# Around One Tryptophan: Antibody Mutations Against a Phage Tail Chaperone-like Protein

Let's begin with a tryptophan. It sits in a proline-rich loop near the end of our target, a large aromatic side chain that an antibody can press against. Beside it run helices that offer a very different surface: small alanines, an arginine, a glutamine and some acids. A good binder has to satisfy both.

The target is a phage tail assembly chaperone-like domain-containing protein from Alphaproteobacteria, and what we see may be one domain of it. The binder is an antibody Fv, with a heavy chain, HC, and a light chain, LC. Every structure and every binding effect I describe is a computed prediction; none has been measured.

Target sequence: MSNIDMSQIITAEDLKADAMTAMRARRDQLLLESDWSVLPDVSPPGGVTAWKQYRQALRNMPETVEDPAAPVWPPMPMPS

Starting design: VH: QVQLQESGPGLVAPSQSLSITCTVSGFSLTNYIVNWVRQPPGKGLEWLGMILHNGYTLYNSALKSRLSISKDNSKSQVFLKMNSLHTDDTARYYCARERPLRLDYWGQGTTVTVSS VL: DIVLTQSPASLSASVGETVTITCRASGNVNNYLAWYQQKQGKSPQLLVYYASYLADGVPSRFSGSGSGTQYSLKINSLQPDDFGSYYCQHHSALPATFGGGTKLEIK

This is the structural model for those sequences.
């Protein structure tokens, strides 16, 4: 392991950690923004099933993301 | 009513520091991300950085060495500091509330002129 | 960095006309693209987010469309109040970037 440039490894990990932190914060805000869609008396545009799937995909993002600096965000459900 | 209002120094000499305060109302800084954006006279918009709801900060990499963003949740204030000013830093500076992935409310902006 | 290229840079049109402004991204922004209107001397205001959703209070004569790397803002039946500058923006990747802007002048 002596030939690995530790300064480059640390820098790359710092950038990935920053990107992951930003992605998690935006994901959390999208979950907060969509809490209304799963209330019992609400009929959200696109249907509650689509919104539950959207929210589950958001929860899974830290485990599924390939590049946290350019994540593939789940599509927000659209009115029919 | 969601409002953001920037307050800054107006005129600043080159090599000095810029400090701008963004005062927010109608929402909690513990629940929202705030972004900073600037616009040089007659030019487009440039993203400067953001402060997350938990206080973590990220910056435009071209400016990172000179920028500092912080906040005081209890005062509903977000702060932008920029060191080592150049005349190219002359711009209107905005703070904006993020609803991911968009900026839904903007302050009126404050103009900062960097001139000898 | 994802670069957003707007066209045209400026545009003149008459009241009542329909115009289309385009925004091309250098990489896929997955519909996480917003449009802002900025009237002279004022701050930007959100018009469209997620490529096609109208922000609250925006008249239905505004519409956004597109996917992948190609996006458009369409303004039907132009009104005198519509002149100003229009910016596209993505926030899907770091850093966030804006398009260069389109200045709309109404004749």
């Amino acid at each position: 392991m002596s030939n690995i440039d530790m300064s480059q490894i640390i820098t790359a990990e710092d950038l990935k950690a920053d990107a992951m932190t930003a992605m998690r914060a935006r994901r959390d805000q999208l979950l907060l923004e969509s809490d209304w869609s799963v209330l019992p008396d609400v009929s959200p545009p696109g249907g509650v099933t689509a919104w539950k799937q959207y929210r589950q995909a958001l929860r899974n993002m830290p485990e599924t993301v390939e590049d946290p600096a350019a994540p593939v965000w789940p599509p927000m459900p659209m009115p029919s | 009513q969601v409002q953001l209002q920037e307050s800054g120094p107006g005129l600043v000499a080159p090599s000095q520091s810029l400090s701008i305060t963004c005062t927010v109302s109608g929402f909690s800084l513990t629940n929202y991300i705030v972004n900073w954006v600037r616009q040089p006279p007659g030019k487009g918009l440039e993203w400067l950085g953001m402060i997350l709801h938990n206080g973590y900060t990220l910056y435009n990499s071209a400016l990172k060495s000179r920028l500092s963003i912080s906040k005081d949740n209890s005062k509903s204030q977000v702060f932008l500091k920029m060191n080592s000013l150049h005349t190219d830093d002359t711009a209107r500076y905005y703070c904006a509330r993020e609803r991911p992935l968009r900026l839904d409310y903007w302050g009126q902006g404050t103009t900062v002129t960097v001139s000898s | 960095d994802i670069v957003l290229t707007q066209s045209p840079a400026s545009l003149s049109a008459s009241v009542g006309e329909t115009v289309t402004i385009t925004c091309r991204a250098s990489g896929n922004v997955n519909n996480y693209l917003a449009w802002y209107q900025q009237k002279q001397g004022k701050s930007p205001q959100l018009l469209v987010y997620y490529a096609s959703y109208l922000a609250d209070g925006v008249p239905s004569r505004f519409s956004g469309s597109g996917s992948g790397t190609q996006y458009s803002l369409k303004i039907n039946s132009l009104q005198p109040d519509d002149f100003g500058s229009y910016y596209c923006q993505h926030h899907s990747a770091l850093p966030a970037t804006f398009g260069g802007g389109t200045k709309l002048e109404i004749k």

Numbering runs sequentially along each chain. Our tryptophan is target Trp73, and the helix arginine is target Arg26. In the starting model, HC Glu98 forms a salt bridge with Arg26, HC Arg99 forms one with target Glu33, and LC Tyr32 rests against Trp73. The heavy chain mostly covers the helices, and the light chain mostly covers the loop. Each design below is compared with the best design so far.

## HC L52R with LC Y32L

HC Leu52 is in CDR-H2, and LC Tyr32 is in CDR-L1. The predicted binding change for this pair is a decrease, and a large one, so the starting design stays in place.

Before the mutations, Leu52 nestles against target Thr21 and Ala25, while Tyr32 covers Trp73 and its side chain hydrogen-bonds to the backbone of Pro74. The model of the double mutant isn't reliable enough to read new contacts. A plausible reason for the loss is that arginine brings charge to a small, largely nonpolar patch, while leucine gives up tyrosine's ring and hydroxyl. The pair can't tell us which matters more.

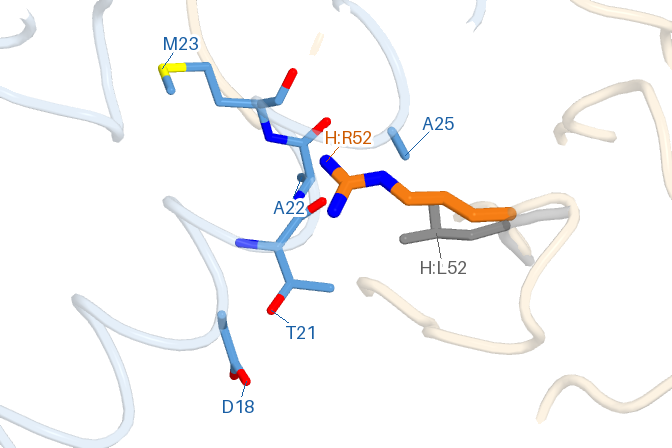
HC L52R laid onto the earlier design's pose, with the old side chain gray, the new one orange and target residues, including Thr21, Ala22 and Ala25, blue. Only one of the repeated predictions is pictured each time, with dashes for its possible hydrogen bonds; the discussion ignores those that don't recur across predictions.

## HC Y56W with LC Y53Q

HC Tyr56 is in CDR-H2, and LC Tyr53 is in CDR-L2. Under these two mutations, predicted binding to the target is about the same, and nothing is carried forward.

Tyr56 starts with a hydrogen bond to target Asp18 and contacts with Asp18 and Thr21; Trp56 keeps only Thr21. Tyr53 touches target Met76 and Met78 and hydrogen-bonds to the backbone of Pro77; Gln53 keeps only Met78. Nearby, HC Leu52 gains Ala22 and LC Tyr50 loses Pro75. That's more lost than gained, so the contacts don't explain the even result.

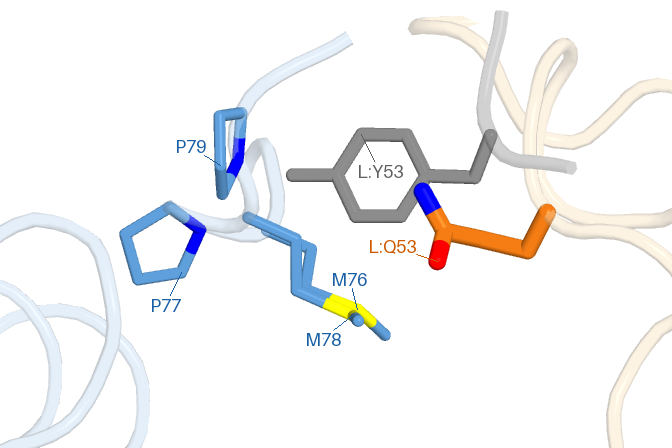
LC Y53Q, shown with target Met76, Pro77 and Met78.

## LC S92H

LC Ser92 is in CDR-L3, where its backbone hydrogen-bonds to Trp73. The S92H mutation is predicted to spare affinity for the target, leaving it about level with the best design so far, which remains the starting one.

His92 loses that backbone bond and leans on target Ala70 instead. Other contacts shift too: the backbones of HC Ile33 and HC Glu98 pick up hydrogen bonds to target Gln29 as HC Asn31 loses its own, and the side chain of LC Tyr32 reaches the backbone of Pro71. These gains may offset the loss at Trp73.

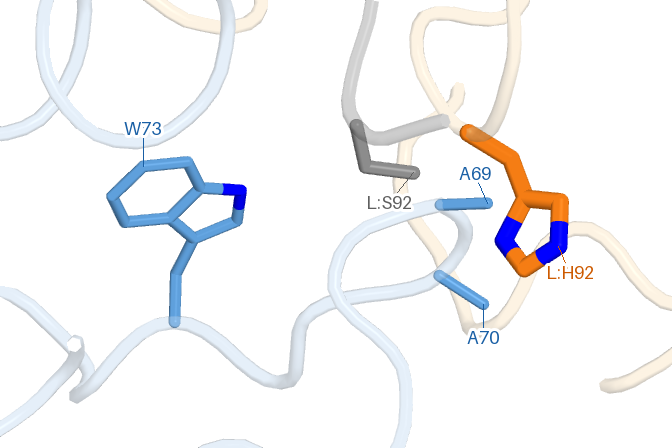
LC S92H, shown with target Ala69, Ala70 and Trp73.

## LC Y53R with LC H91L

Now a CDR-L2 mutation joins one in CDR-L3. Taken together, Y53R and H91L appear to favor binding in the prediction, and this design becomes the new best.

Tyr53 gives up Met78 and its bond to the Pro77 backbone; Arg53 keeps contact with Met76. His91 begins with both backbone and side-chain hydrogen bonds to Arg26, plus direct packing. Leu91 keeps only the backbone bond. On paper the interface gets thinner, so the contacts don't account for the gain, and we can't assign it to either mutation.

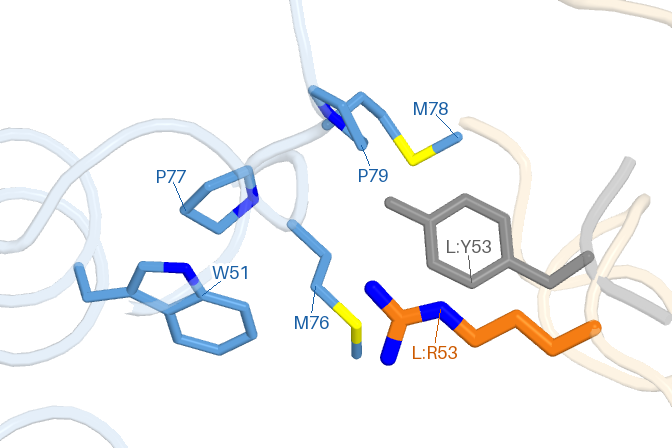
LC Y53R, shown with target Trp51, Met76, Pro77 and Met78.

## LC L91Y

Position 91 comes up again, this time alone. For the binder in complex with the target, the L91Y variant is predicted to be an affinity-reducing change, so Leu91 stays.

Leu91 offers its backbone hydrogen bond to Arg26. With Tyr91 that bond is gone, leaving only glancing contact with Arg26 and Trp73, and LC Leu94 loses its hold on target Ala19. The larger aromatic side chain probably disturbs the local fit.

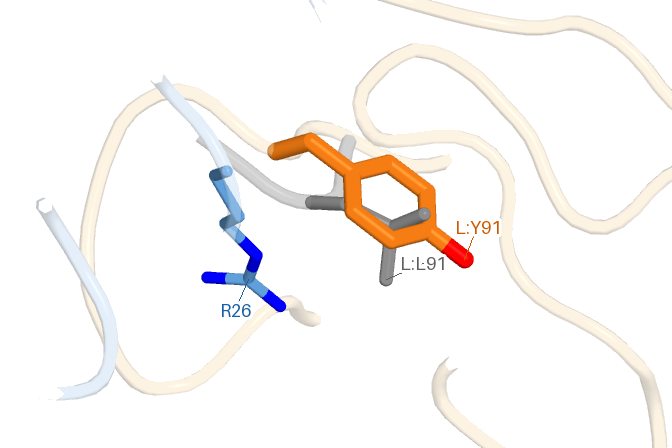
LC L91Y, shown with target Arg26.

## HC Y56I

We return to CDR-H2. In the current best model, Tyr56 still touches Asp18 and Thr21 but no longer shows its hydrogen bond to Asp18. The predicted binding change for Y56I is an increase, and the mutation is carried forward.

Ile56 keeps both neighbors. LC Tyr32 also gains contact with target Leu30, while HC Leu58 lets go of Ala22. The likely lesson is that a compact, greasy side chain is enough here once tyrosine's hydroxyl has no partner.

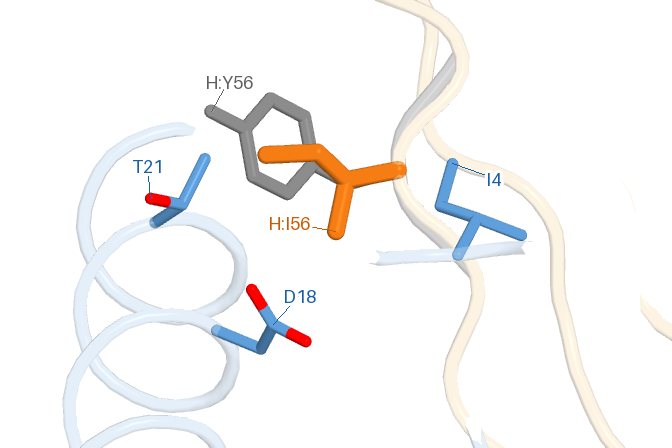
HC Y56I, shown with target Ile4, Asp18 and Thr21.

## LC Y50F with LC L91I

LC Tyr50, in CDR-L2, covers target Met76; Leu91 holds its backbone bond to Arg26. Under Y50F and L91I together, binding to the target is predicted to be worse, and the best design so far stands.

Phe50 still covers Met76. Ile91 loses the backbone bond and only grazes Arg26, and LC Leu94 gives up its packing against target Ala69. The visible damage clusters around position 91, so isoleucine's different shape may be the problem, though the pair doesn't prove it.

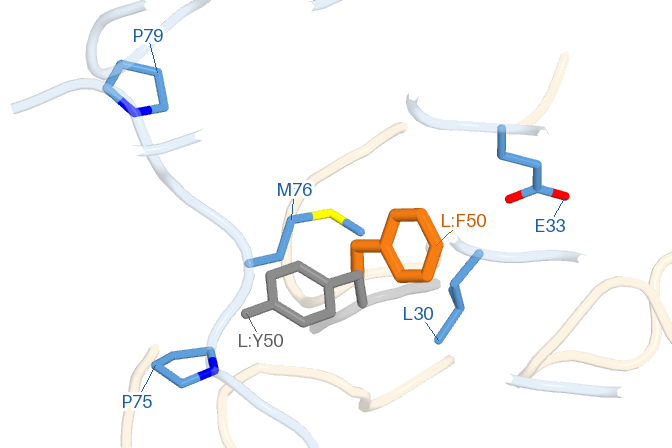
LC Y50F, shown with target Leu30, Glu33, Pro75 and Met76.

## HC E98Q with HC P100Y

Both mutations sit in CDR-H3. Together, E98Q and P100Y are predicted to compromise affinity for the target severely, so neither is kept.

Glu98 forms the salt bridge with Arg26, while Pro100 fits against Arg26, Gln29 and Leu30. The mutant's pose is too uncertain to interpret. Glutamine has no charge, so it can't replace that salt bridge, and this probably contributes. Tyrosine is also much larger than proline, and the two effects can't be separated.

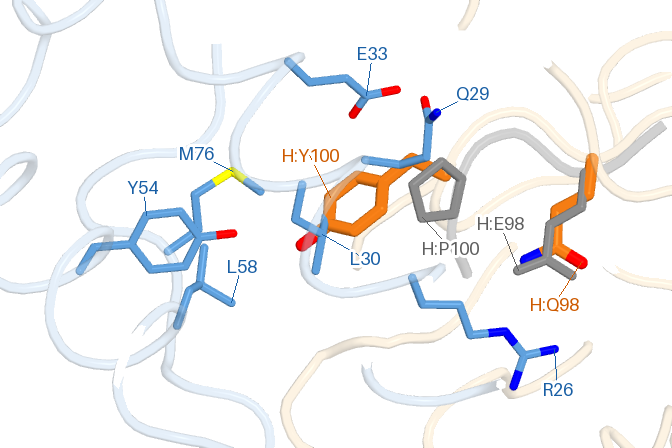
HC E98Q and P100Y laid onto the earlier design's pose, shown with target Arg26, Gln29, Leu30 and Glu33.

## HC I33W with LC L94M

HC Ile33, in CDR-H1, lies lightly against Ala25 and Arg26. LC Leu94, in CDR-L3, packs against Ala69 and shares a backbone-to-backbone hydrogen bond with it. Taken together, these mutations appear to disfavor binding strongly in the prediction, and the best design so far is unchanged.

Trp33 actually gains contact, reaching Ala25, Arg26 and Gln29. But HC Leu52 loses Thr21 and Ala22, and HC Ile56 loses Asp18. A new salt bridge from HC Lys64 to Asp18 doesn't rescue the prediction. Met94 keeps the backbone bond but not the packing. My inference is that the bulky tryptophan displaces its neighbors.

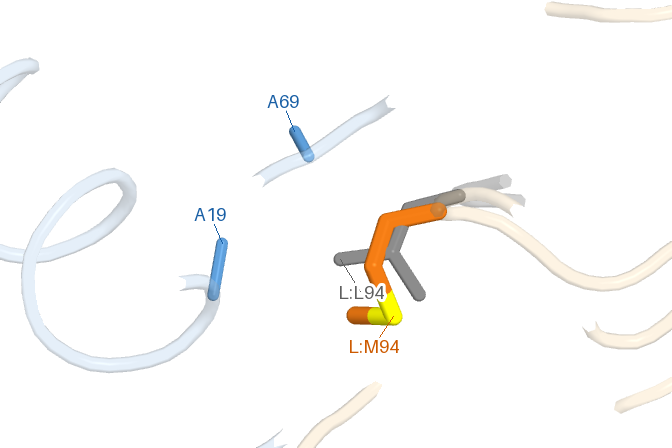
LC L94M, shown with target Ala19 and Ala69.

## LC R53Y with LC L94A

Here position 53 returns to its original tyrosine, and Leu94 shrinks to alanine. For the binder in complex with the target, this double variant is predicted to be an affinity-reducing change, so Arg53 and Leu94 remain.

Tyr53 touches both Met76 and Met78, one more than Arg53. Ala94, however, loses all steady contact with the target, and the backbone bonds from LC Leu91 to Arg26 and from LC Ser92 to Trp73 vanish too. Alanine is probably too small to hold this edge, but R53Y may share the blame.

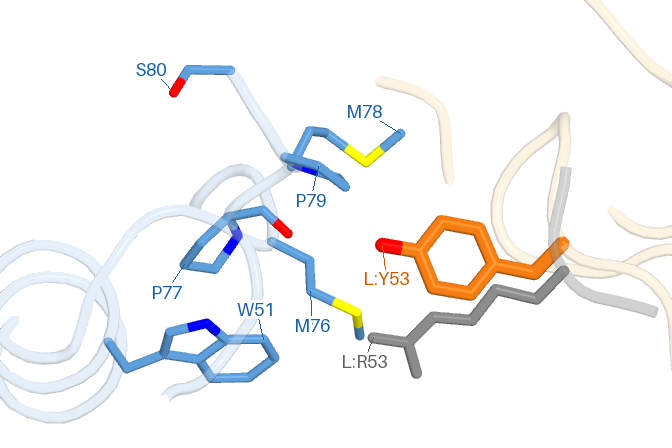
LC R53Y, shown with target Trp51, Met76, Pro77 and Met78.

## HC L58V with LC L91V

HC Leu58, in CDR-H2, rests against Asp18. The predicted binding change for L58V plus L91V is a decrease, and neither is carried forward.

Val58 loses steady contact with the target, plausibly because its side chain is shorter. Val91 keeps the backbone bond to Arg26, while LC Tyr32 loses Leu30. The contacts point toward position 58, but only a single mutation could settle it.

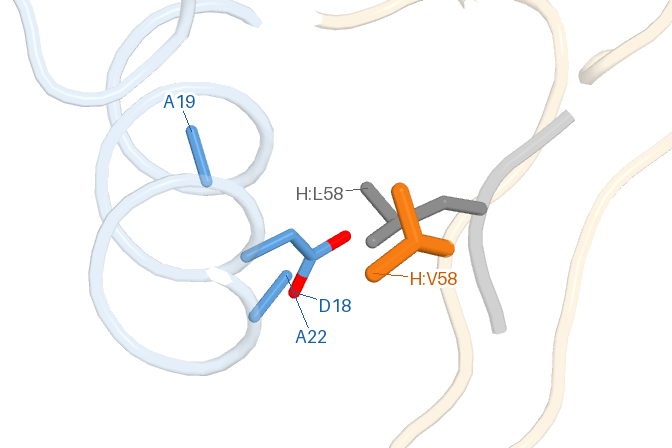
HC L58V, shown with target Asp18, Ala19 and Ala22.

## HC N54V with LC S92T

HC Asn54, in CDR-H2, just brushes Thr21. LC Ser92 again presents its backbone to Trp73. Under N54V and S92T, binding to the target is predicted to be better, and both mutations enter the new best design.

Val54 brushes Thr21 much as before. Thr92 keeps the backbone bond and adds packing against Trp73, likely helped by threonine's extra methyl group. That is the clearest visible gain, though N54V may contribute as well.

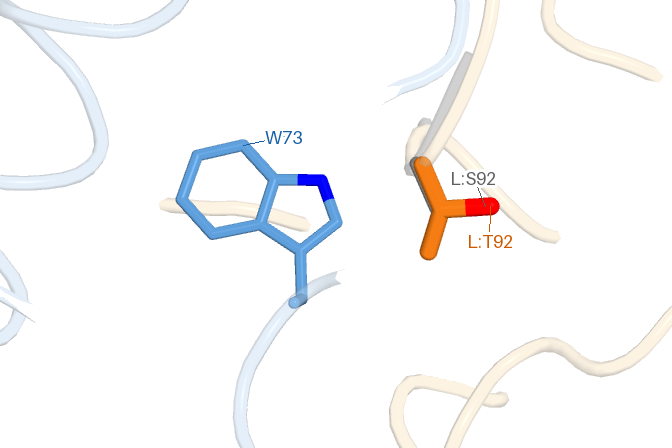
LC S92T, shown with target Trp73.

## HC N31I with LC N30H

HC Asn31, in CDR-H1, has no steady target contact at this point. LC Asn30, in CDR-L1, uses its side chain to hydrogen-bond to the backbone of Trp73 and also touches Pro75. This pair is predicted to compromise affinity for the target, and the best design so far holds.

Ile31 merely skims Gln29. His30 loses both of asparagine's contacts and settles against target Val72. LC Arg53 gains a bond to the Pro77 backbone and LC Leu94 regains Ala19, yet the prediction still falls. Losing the polar link at Trp73 is a reasonable suspect.

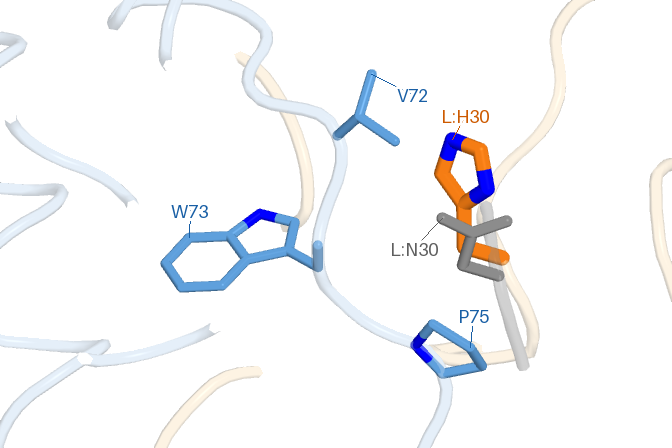
LC N30H, shown with target Val72, Trp73 and Pro75.

## HC L101I with LC Y32V

HC Leu101, in CDR-H3, touches both Arg26 and Trp73. LC Tyr32 is now busier than at the start: it contacts Leu30, Trp73 and Pro74, and its side chain hydrogen-bonds to target Tyr54 and to the Pro74 backbone. Taken together, L101I and Y32V appear to disfavor binding strongly in the prediction, and both are left behind.

The new pose can't be read with confidence. Valine has neither an aromatic ring nor a hydroxyl, so it can't replace tyrosine's hydrogen bonds. That probably hurts, but L101I is never tested separately.

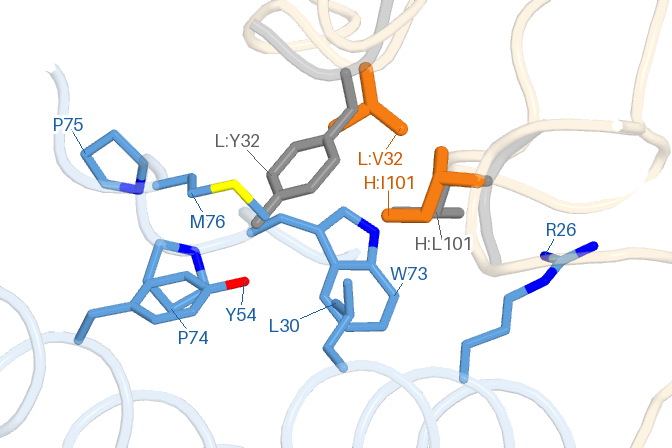
HC L101I and LC Y32V, shown with target Arg26, Leu30, Tyr54, Trp73 and Pro74.

## HC N31I

Now N31I stands alone. For the binder in complex with the target, it is predicted to be an affinity-neutral change, and the best design so far is retained.

Neither Asn31 nor Ile31 makes steady contact with the target, which fits the flat result. It also suggests that LC N30H carries most of the predicted loss in the earlier pair.

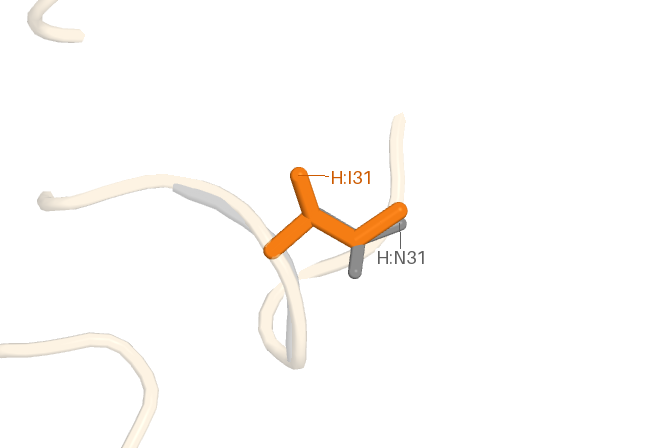
HC N31I, with no target residue close enough to be drawn.

## The Final Design

The overall best is the design that brought in HC N54V and LC S92T. It also carries HC Y56I, LC Y53R and LC H91L, and its predicted binding is far better than the starting design's.

Final design: VH: QVQLQESGPGLVAPSQSLSITCTVSGFSLTNYIVNWVRQPPGKGLEWLGMILHVGITLYNSALKSRLSISKDNSKSQVFLKMNSLHTDDTARYYCARERPLRLDYWGQGTTVTVSS VL: DIVLTQSPASLSASVGETVTITCRASGNVNNYLAWYQQKQGKSPQLLVYYASRLADGVPSRFSGSGSGTQYSLKINSLQPDDFGSYYCQHLTALPATFGGGTKLEIK

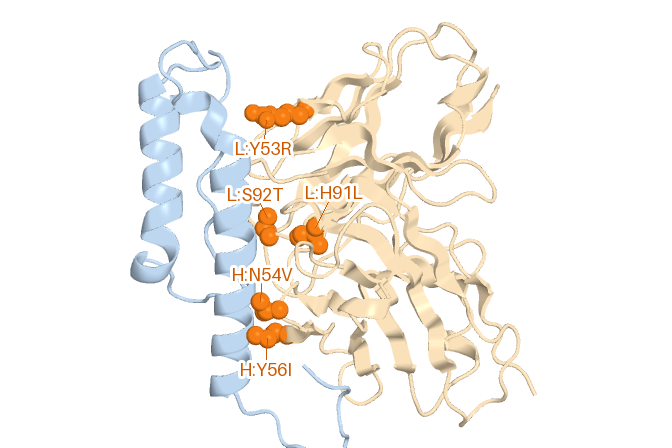
The whole final complex, with the target pale blue, the binder pale orange and side chains that differ from the start shown as orange spheres.

## What This Target Wants

The predictions favor a binder that treats the two surfaces differently. Along the helices, HC positions 52, 56 and 58 carry compact, nonpolar side chains: leucine, isoleucine and leucine. Avoid charge at 52 and shortening at 58, with the caution that both warnings come from paired mutations. At HC 33, tryptophan looks too disruptive, again within a pair.

For Arg26, keep the acid at HC 98, and keep the compact proline at HC 100, since changing both is predicted to be very costly. HC Arg99 and HC Arg102 also form salt bridges with Glu33 in the final model, though neither is ever mutated.

Around Trp73, the predictions favor tyrosine at LC 32, asparagine at LC 30 and threonine at LC 92. Tyrosine's case rests on two paired losses; threonine's rests on a paired gain. At LC 91, leucine is the best choice seen: tyrosine fails alone, and isoleucine and valine fall short in pairs. Leucine at LC 94 also looks worth keeping, while arginine at LC 53 belongs to a winning pair whose contacts don't explain its advantage.

Finally, more contact doesn't guarantee a better prediction. Look at what a new side chain does to its neighbors before counting it as a gain.